# Nanobody swaps against a MarR family regulator

Our target was a MarR family DNA-binding transcriptional regulator from Actinomycetes.

Target sequence: MSSRRLGYLLKHANLRLAGLTGPALEPYGIDGREFAVLTVLGGPGPLSQLAVAQRLGIDRTTMVALLDALEGKRLVARRPHPDDRRKNVVELTERGRDTLEGATRVVDEAERAFLSSLPEGDARRLRELLERVV

Starting nanobody, numbered sequentially along the chain: QVQLVESGGGVVQPGRSLRLSCAASGFTISRQWMGWYRQAPGKQRELVARIYTGDDLINYADSVKGRFTISRDNSKNTMYLQMNSLKPEDTAVYYCAAFGIKDSYSGAIHWGQGTQVTVSS

Predicted starting complex, target first:
Amino acid sequence: MSSRRLGYLLKHANLRLAGLTGPALEPYGIDGREFAVLTVLGGPGPLSQLAVAQRLGIDRTTMVALLDALEGKRLVARRPHPDDRRKNVVELTERGRDTLEGATRVVDEAERAFLSSLPEGDARRLRELLERVV
Amino acid sequence: QVQLVESGGGVVQPGRSLRLSCAASGFTISRQWMGWYRQAPGKQRELVARIYTGDDLINYADSVKGRFTISRDNSKNTMYLQMNSLKPEDTAVYYCAAFGIKDSYSGAIHWGQGTQVTVSS
Repeated sequence: MSSRRLGYLLKHANLRLAGLTGPALEPYGIDGREFAVLTVLGGPGPLSQLAVAQRLGIDRTTMVALLDALEGKRLVARRPHPDDRRKNVVELTERGRDTLEGATRVVDEAERAFLSSLPEGDARRLRELLERVV
Repeated sequence: QVQLVESGGGVVQPGRSLRLSCAASGFTISRQWMGWYRQAPGKQRELVARIYTGDDLINYADSVKGRFTISRDNSKNTMYLQMNSLKPEDTAVYYCAAFGIKDSYSGAIHWGQGTQVTVSS
């Protein structure tokens, strides 16, 4: 395995970032994937389960498991879609919104720590470049 | 500013009870993530109990489940830990914690100064 392949670099960067964000999220009792779901739900809604899964790039089975876990923690709730009652929308509960608000700050701090080995301009440029390829 | 002040610690015999209090100032404990942690000599600080005060969702460490009860009184801006059936293994400094405080620029956990609980025969 080449240590210089782009896939290797991205995988290891993500592992290192998760090593910072995971502990930061522990006080809230959530992991990084659960945080990602909350972040999507904190944006414009309403969103179906399918739309959330599509935004996160995960399969339906994984999405259902994540939503079951989050609903068990009462961080999200599912209800009939206002425009099609055969669909379910997912939304944050009051606890979910409070959790997202606090967790976002600790994840922002973890991301700053992750990028701290780079000059500020390079850190900003890295985000810009990643946005262009995802 | 944000302060958390623990009280109620002491020395007790095994099987007895203690009630810890955490008086908060500088923020309102309603709709707030809070918890009790403890640190025994030579060990890392560990979670004992966690509460979201907006709807009283509570999680306990397995080692204290069924013996300890976390609660709160929003009118007194105070969180409590009722510790029943105390064991020598519960000996530690107990810390009150708050996190995700609105108006705090830091995401860091805010800690009290700690209160000593010693369980010995």

All structures and binding outcomes here were computed, and none was measured.

## W33V

We began in the binder's CDR1 loop. For W33V, the model expected binding to fall sharply. The tryptophan had rested against target Y28 and R95 and hydrogen-bonded to target T99. With valine, no reliable bound arrangement emerged. Valine is much smaller and its side chain cannot donate a hydrogen bond, so it probably did neither job.

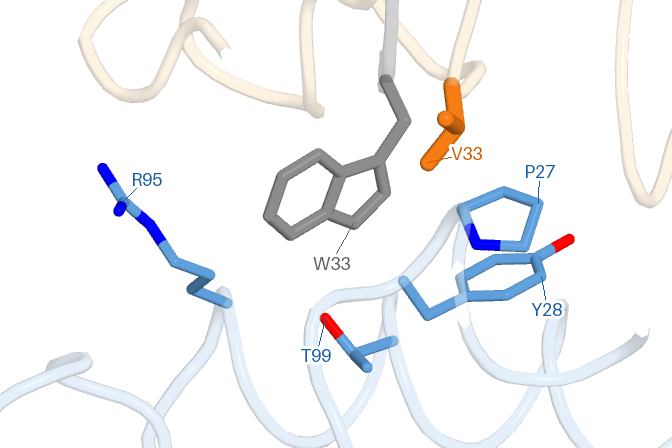
W33V near target P27, Y28, R95 and T99, with the old side chain gray, the new one orange and target residues blue. Dashes in these pictures mark polar contacts in a single prediction; the text counts only contacts that most of the models share.

## Y52Q

As for Y52Q in CDR2, the binder ended up with far weaker predicted binding. The tyrosine had lain against target R95 and D98, with a hydrogen bond to D98, and the mutant could not be placed with confidence. Glutamine can form hydrogen bonds too, but polarity without the ring was apparently not enough.

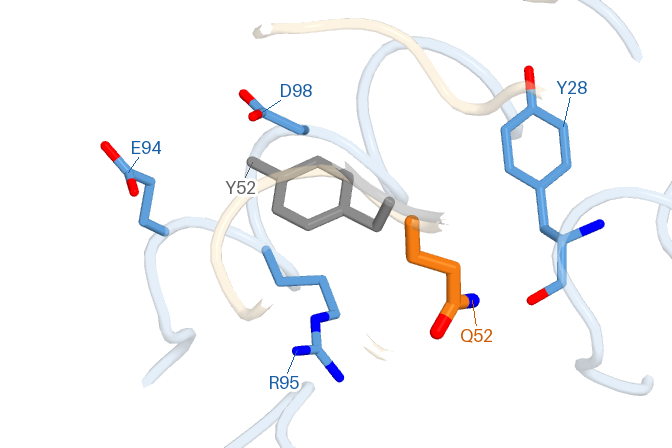
Y52Q laid onto the earlier design's pose, beside target Y28, E94, R95 and D98.

## Y52P

Per the model, Y52P probably impaired recognition of the target severely. The binding geometry again became uncertain. Proline offers neither a broad face for target R95 nor a hydroxyl for target D98, and its constrained backbone may also have distorted CDR2.

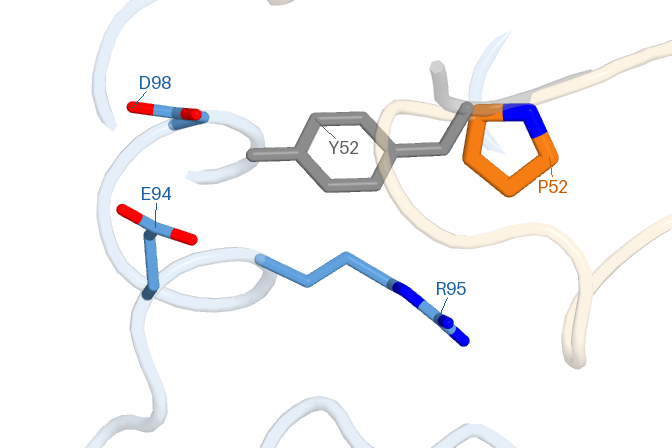
Y52P laid onto the earlier design's pose, beside target E94, R95 and D98.

## R31P

Back in CDR1, the R31P mutant was set against the best design so far, still the starting sequence, and its predicted binding was inferior. Arginine had leaned on target E94 and formed salt bridges with target E94 and D98. The mutant gave no trustworthy complex, plausibly because those acids had lost a positive partner.

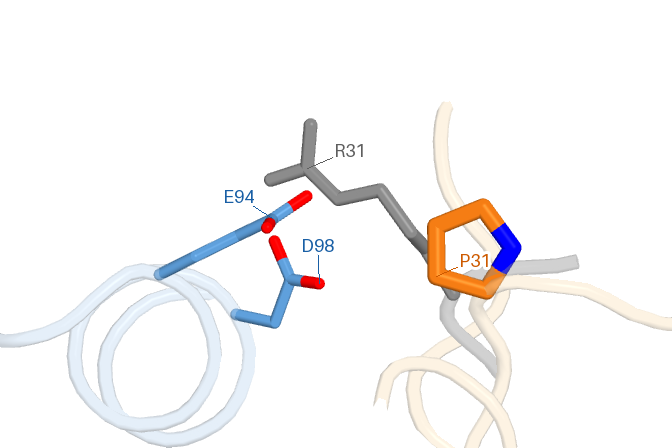
R31P with target E94 and D98.

## R31H

With R31H instead, binding was predicted to be poorer. Here too, the model could not settle how the binder sat. Histidine is shorter than arginine and mostly uncharged at neutral pH, so it was probably a weak substitute opposite target E94 and D98.

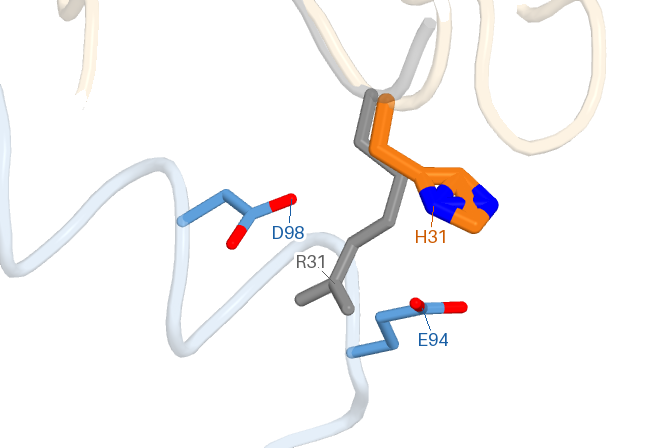
R31H beside target E94 and D98.

## S104T

For S104T in CDR3, the model expected binding to hold. Serine had hydrogen-bonded to target R105 through its backbone, whereas threonine only grazed that residue. This suggested that the bond mattered little, at least with a similar small side chain in place. The swap was not kept.

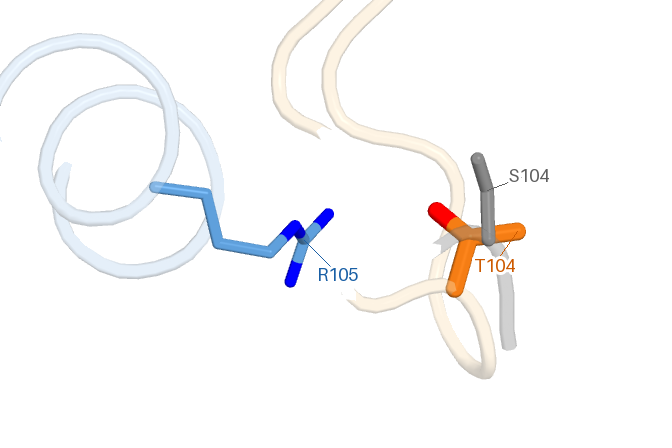
S104T next to target R105.

## D55Y

As for D55Y in CDR2, the binder ended up binding far worse in the prediction. Aspartate had formed a salt bridge with target R95, and with tyrosine there was no convincing placement. A bulky neutral ring cannot supply that charge pairing, which likely explained much of the drop.

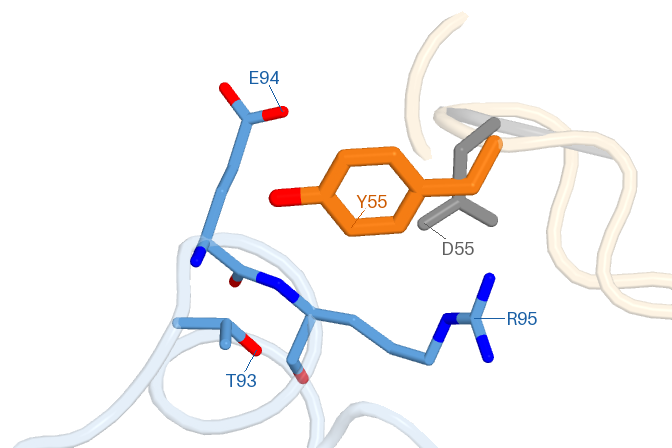
D55Y laid onto the earlier design's pose, near target T93, E94 and R95.

## S104R

According to the model, S104R probably impaired recognition of the target. Serine's backbone bond to target R105 gave way to an uncertain complex. Since threonine had lost that bond harmlessly, the likelier cause was arginine itself, which brought bulk and positive charge close to a positive target residue.

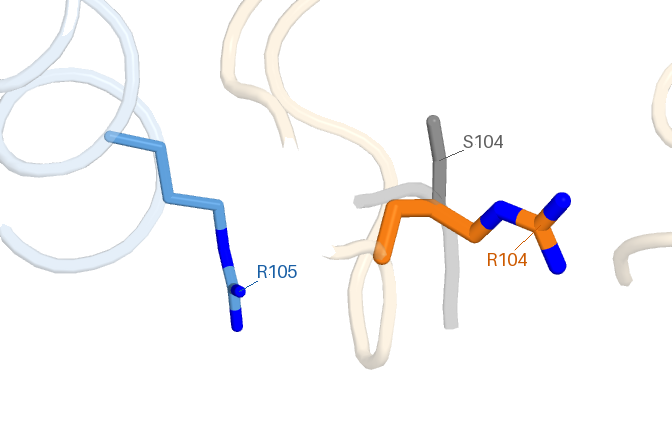
S104R next to target R105.

## R31L

The R31L mutant was compared with the best design so far, and its computed binding was far inferior. Leucine could not replace the salt bridges to target E94 and D98, and no dependable pose was found. Together with proline and histidine, it pointed to a need for a long, positively charged side chain here.

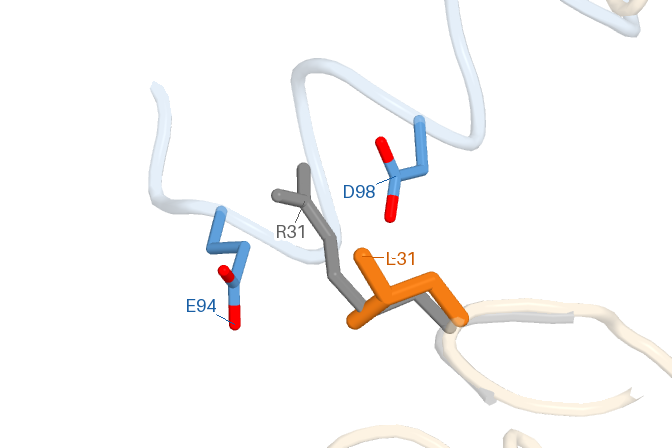
R31L laid onto the earlier design's pose, beside target E94 and D98.

## L57Y

With L57Y in CDR2, binding was predicted to be far better. Leucine had packed against target R95; tyrosine preserved that contact and also reached target K73. Lysine and arginine have long, partly nonpolar side chains that can lie along an aromatic ring, which may explain the gain. This mutant became the best design so far.

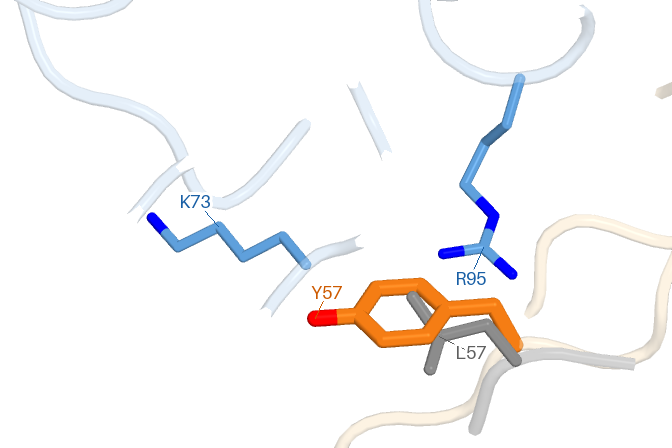
L57Y with target K73 and R95.

## Y52W

For Y52W, made on the design carrying L57Y, the model expected binding to fall steeply. Tryptophan still sat against target R95 and D98, but the hydrogen bond to D98 was gone. Alongside glutamine and proline, this suggested that the site needed both a ring of tyrosine's size and the hydroxyl at its tip.

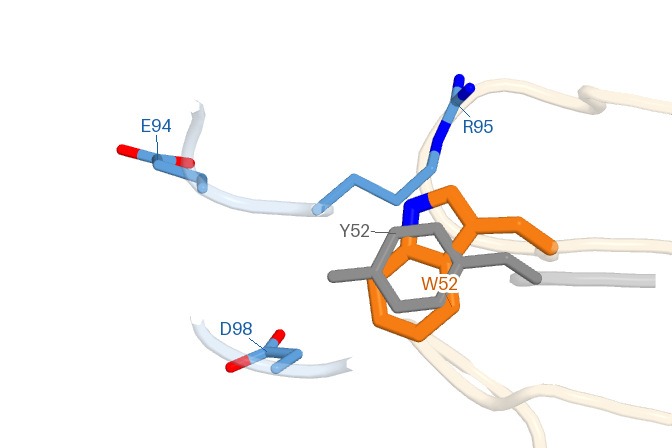
Y52W near target E94, R95 and D98.

## Y105R

As for Y105R in CDR3, the binder ended up with better predicted binding. The tyrosine had only brushed target R105 and E109, and the new arginine made no lasting contact with the target at all.

The interface shifted elsewhere. Binder Y37 gained a hydrogen bond to target E26, the backbone of binder F99 gained one to target Y28, and binder K102 settled against target R105. Meanwhile, binder I101 lost its backbone bond to target R105, binder K102 its salt bridge to target D98, and binder S106 its hydrogen bond to target E109. The swap may have reseated CDR3, though its own contacts did not explain the benefit. It was carried forward with L57Y.

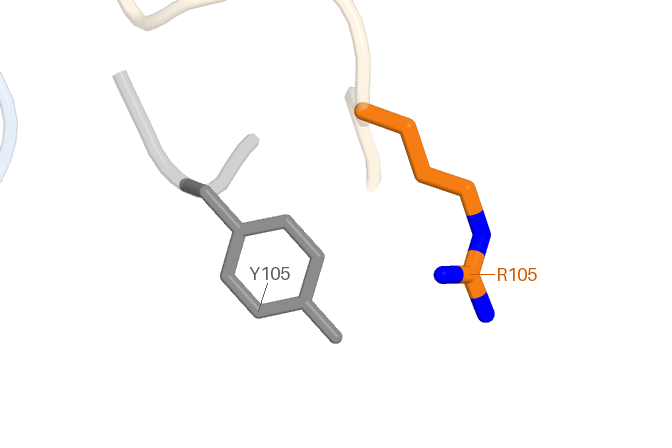
Y105R, with the old binder laid onto the new pose and no target residue close enough to draw.

## F99N

Per the model, F99N in CDR3 probably weakened recognition of the target. Like phenylalanine, asparagine lay against target P27 and Y28 and made the backbone bond to Y28. However, binder Y37 lost its hydrogen bond to target E26, binder R50 its packing with target P27, and binder A108 its packing with target R105. A polar amide may have suited the rings of target P27 and Y28 less well.

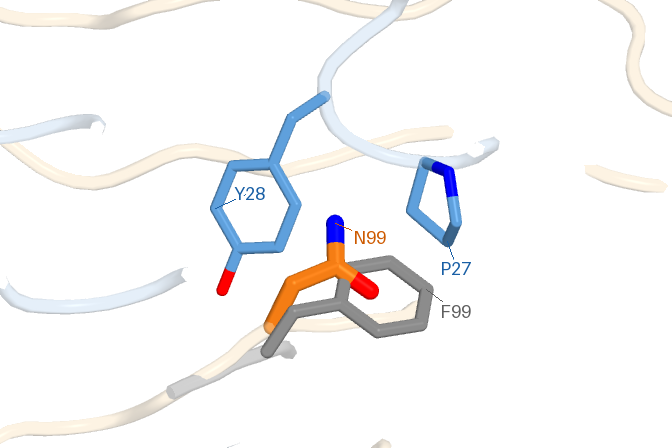
F99N against target P27 and Y28.

## D55Q

The D55Q mutant was set against the best design so far, and its modelled binding was far inferior. The salt bridge to target R95 disappeared, leaving glutamine in only glancing contact with target E94 and R95.

The contacts gained with Y105R also vanished. Hydrogen bonds returned from binder I101 to target R105 and from binder S106 and G107 to target E109, but apparently could not compensate. The missing negative charge was the simplest explanation.

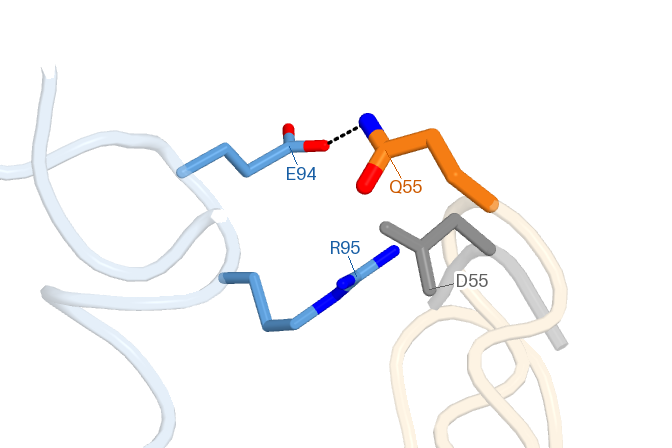
D55Q near target E94 and R95.

## I109H

With I109H in CDR3, binding was expected to be comparable. Isoleucine had touched target V106. Histidine retained that contact, added packing with target P27 and Y28, and hydrogen-bonded to the backbone of target A24. Binder K102 also gained a backbone bond to target R105. The extra contacts brought no clear benefit, perhaps because burying a polar ring has its own cost, and isoleucine stayed.

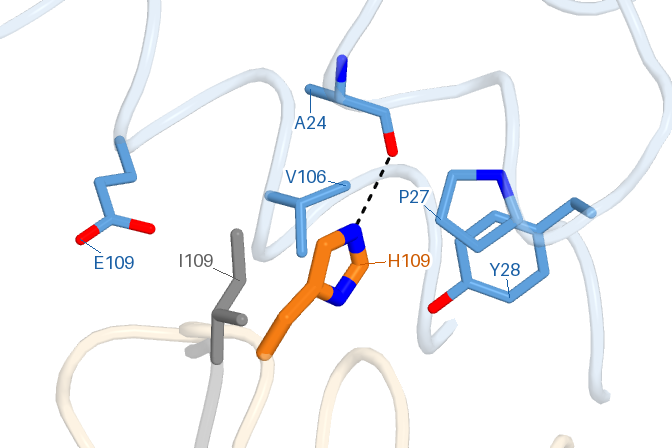
I109H among target A24, P27, Y28, V106 and E109.

## D55Y

For D55Y, now alongside L57Y and Y105R, the model expected binding to fall a long way. As before, removing the salt bridge to target R95 left no credible bound arrangement. The gains elsewhere had seemingly not eased the need for aspartate.

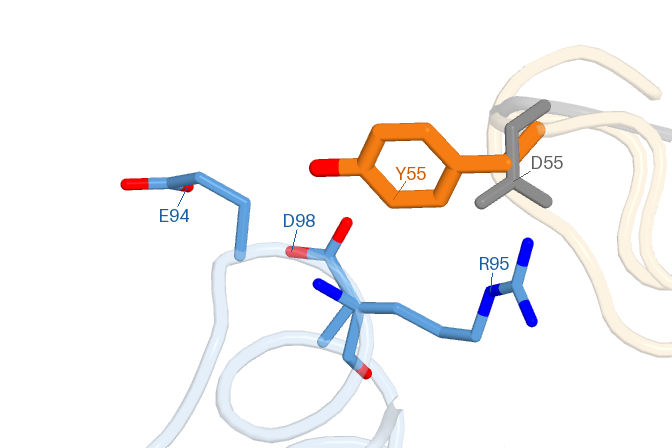
D55Y beside target E94, R95 and D98.

## W33H

As for W33H in CDR1, the binder ended up with much worse predicted binding. In the best design so far, tryptophan lay against target Y28 and hydrogen-bonded to target T99; the mutant could not be positioned reliably. Histidine is aromatic and can donate a hydrogen bond, so this result and valine's together suggested that tryptophan's size and reach mattered.

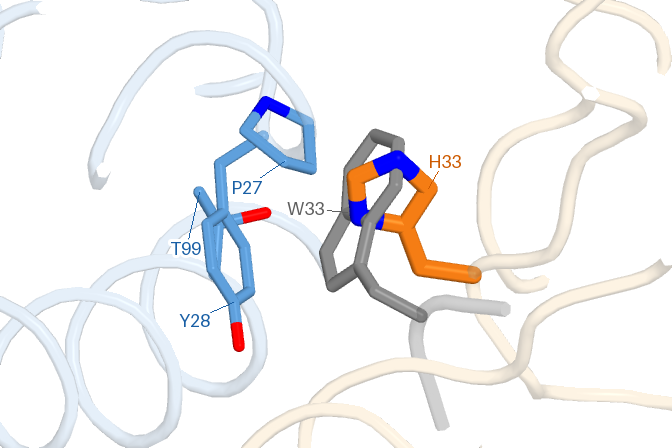
W33H near target P27, Y28 and T99.

## F99P

According to the model, F99P in CDR3 probably enhanced recognition of the target. Proline preserved the packing with target P27 and Y28 and the backbone bond to Y28. Binder I109 gained packing with target P27 as binder R50 lost it, and binder A108 no longer rested on target R105 and V106.

The contacts alone did not account for the gain. Unlike asparagine, proline kept this position nonpolar, and its rigidity may have steadied the loop. The swap was kept.

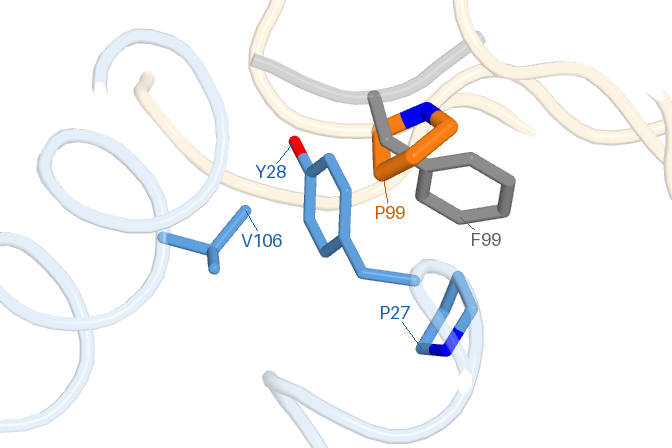
F99P against target P27 and Y28.

## L57Y, Y105R and F99P together

The best design overall carried L57Y, Y105R and F99P. Its predicted binding was far better than that of the starting nanobody, and its interface was modelled with confidence.

Final sequence: QVQLVESGGGVVQPGRSLRLSCAASGFTISRQWMGWYRQAPGKQRELVARIYTGDDYINYADSVKGRFTISRDNSKNTMYLQMNSLKPEDTAVYYCAAPGIKDSRSGAIHWGQGTQVTVSS

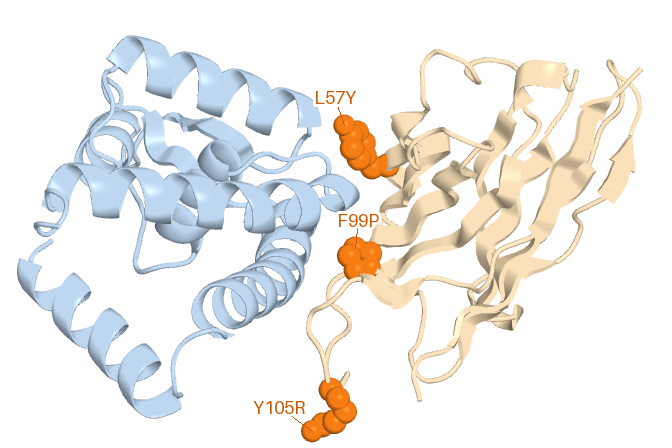
The whole final complex, with the target pale blue, the binder pale orange and the side chains that differ from the start as orange spheres.

So what did this target want from a binder? The predictions favored complementary charges along the target helix bearing E94, R95 and D98: arginine at binder position 31 for the acids, and aspartate at 55 for the arginine. They also favored particular aromatics, with binder W33 spanning target Y28, R95 and T99, and binder Y52 bonding to target D98. Tyrosine was preferred to leucine at binder position 57, against target R95, although its contact with target K73 did not persist in the final complex.

In CDR3, the predictions favored a nonpolar residue at binder position 99 against target P27 and Y28, with proline the best of those tried. They preferred arginine to tyrosine at binder position 105, apparently for indirect reasons, and tolerated threonine at 104 and histidine at 109.

What they argued against in the binder was removing the charge at 31 or 55, shrinking W33, replacing Y52 even with another aromatic, or placing asparagine at 99 or arginine at 104.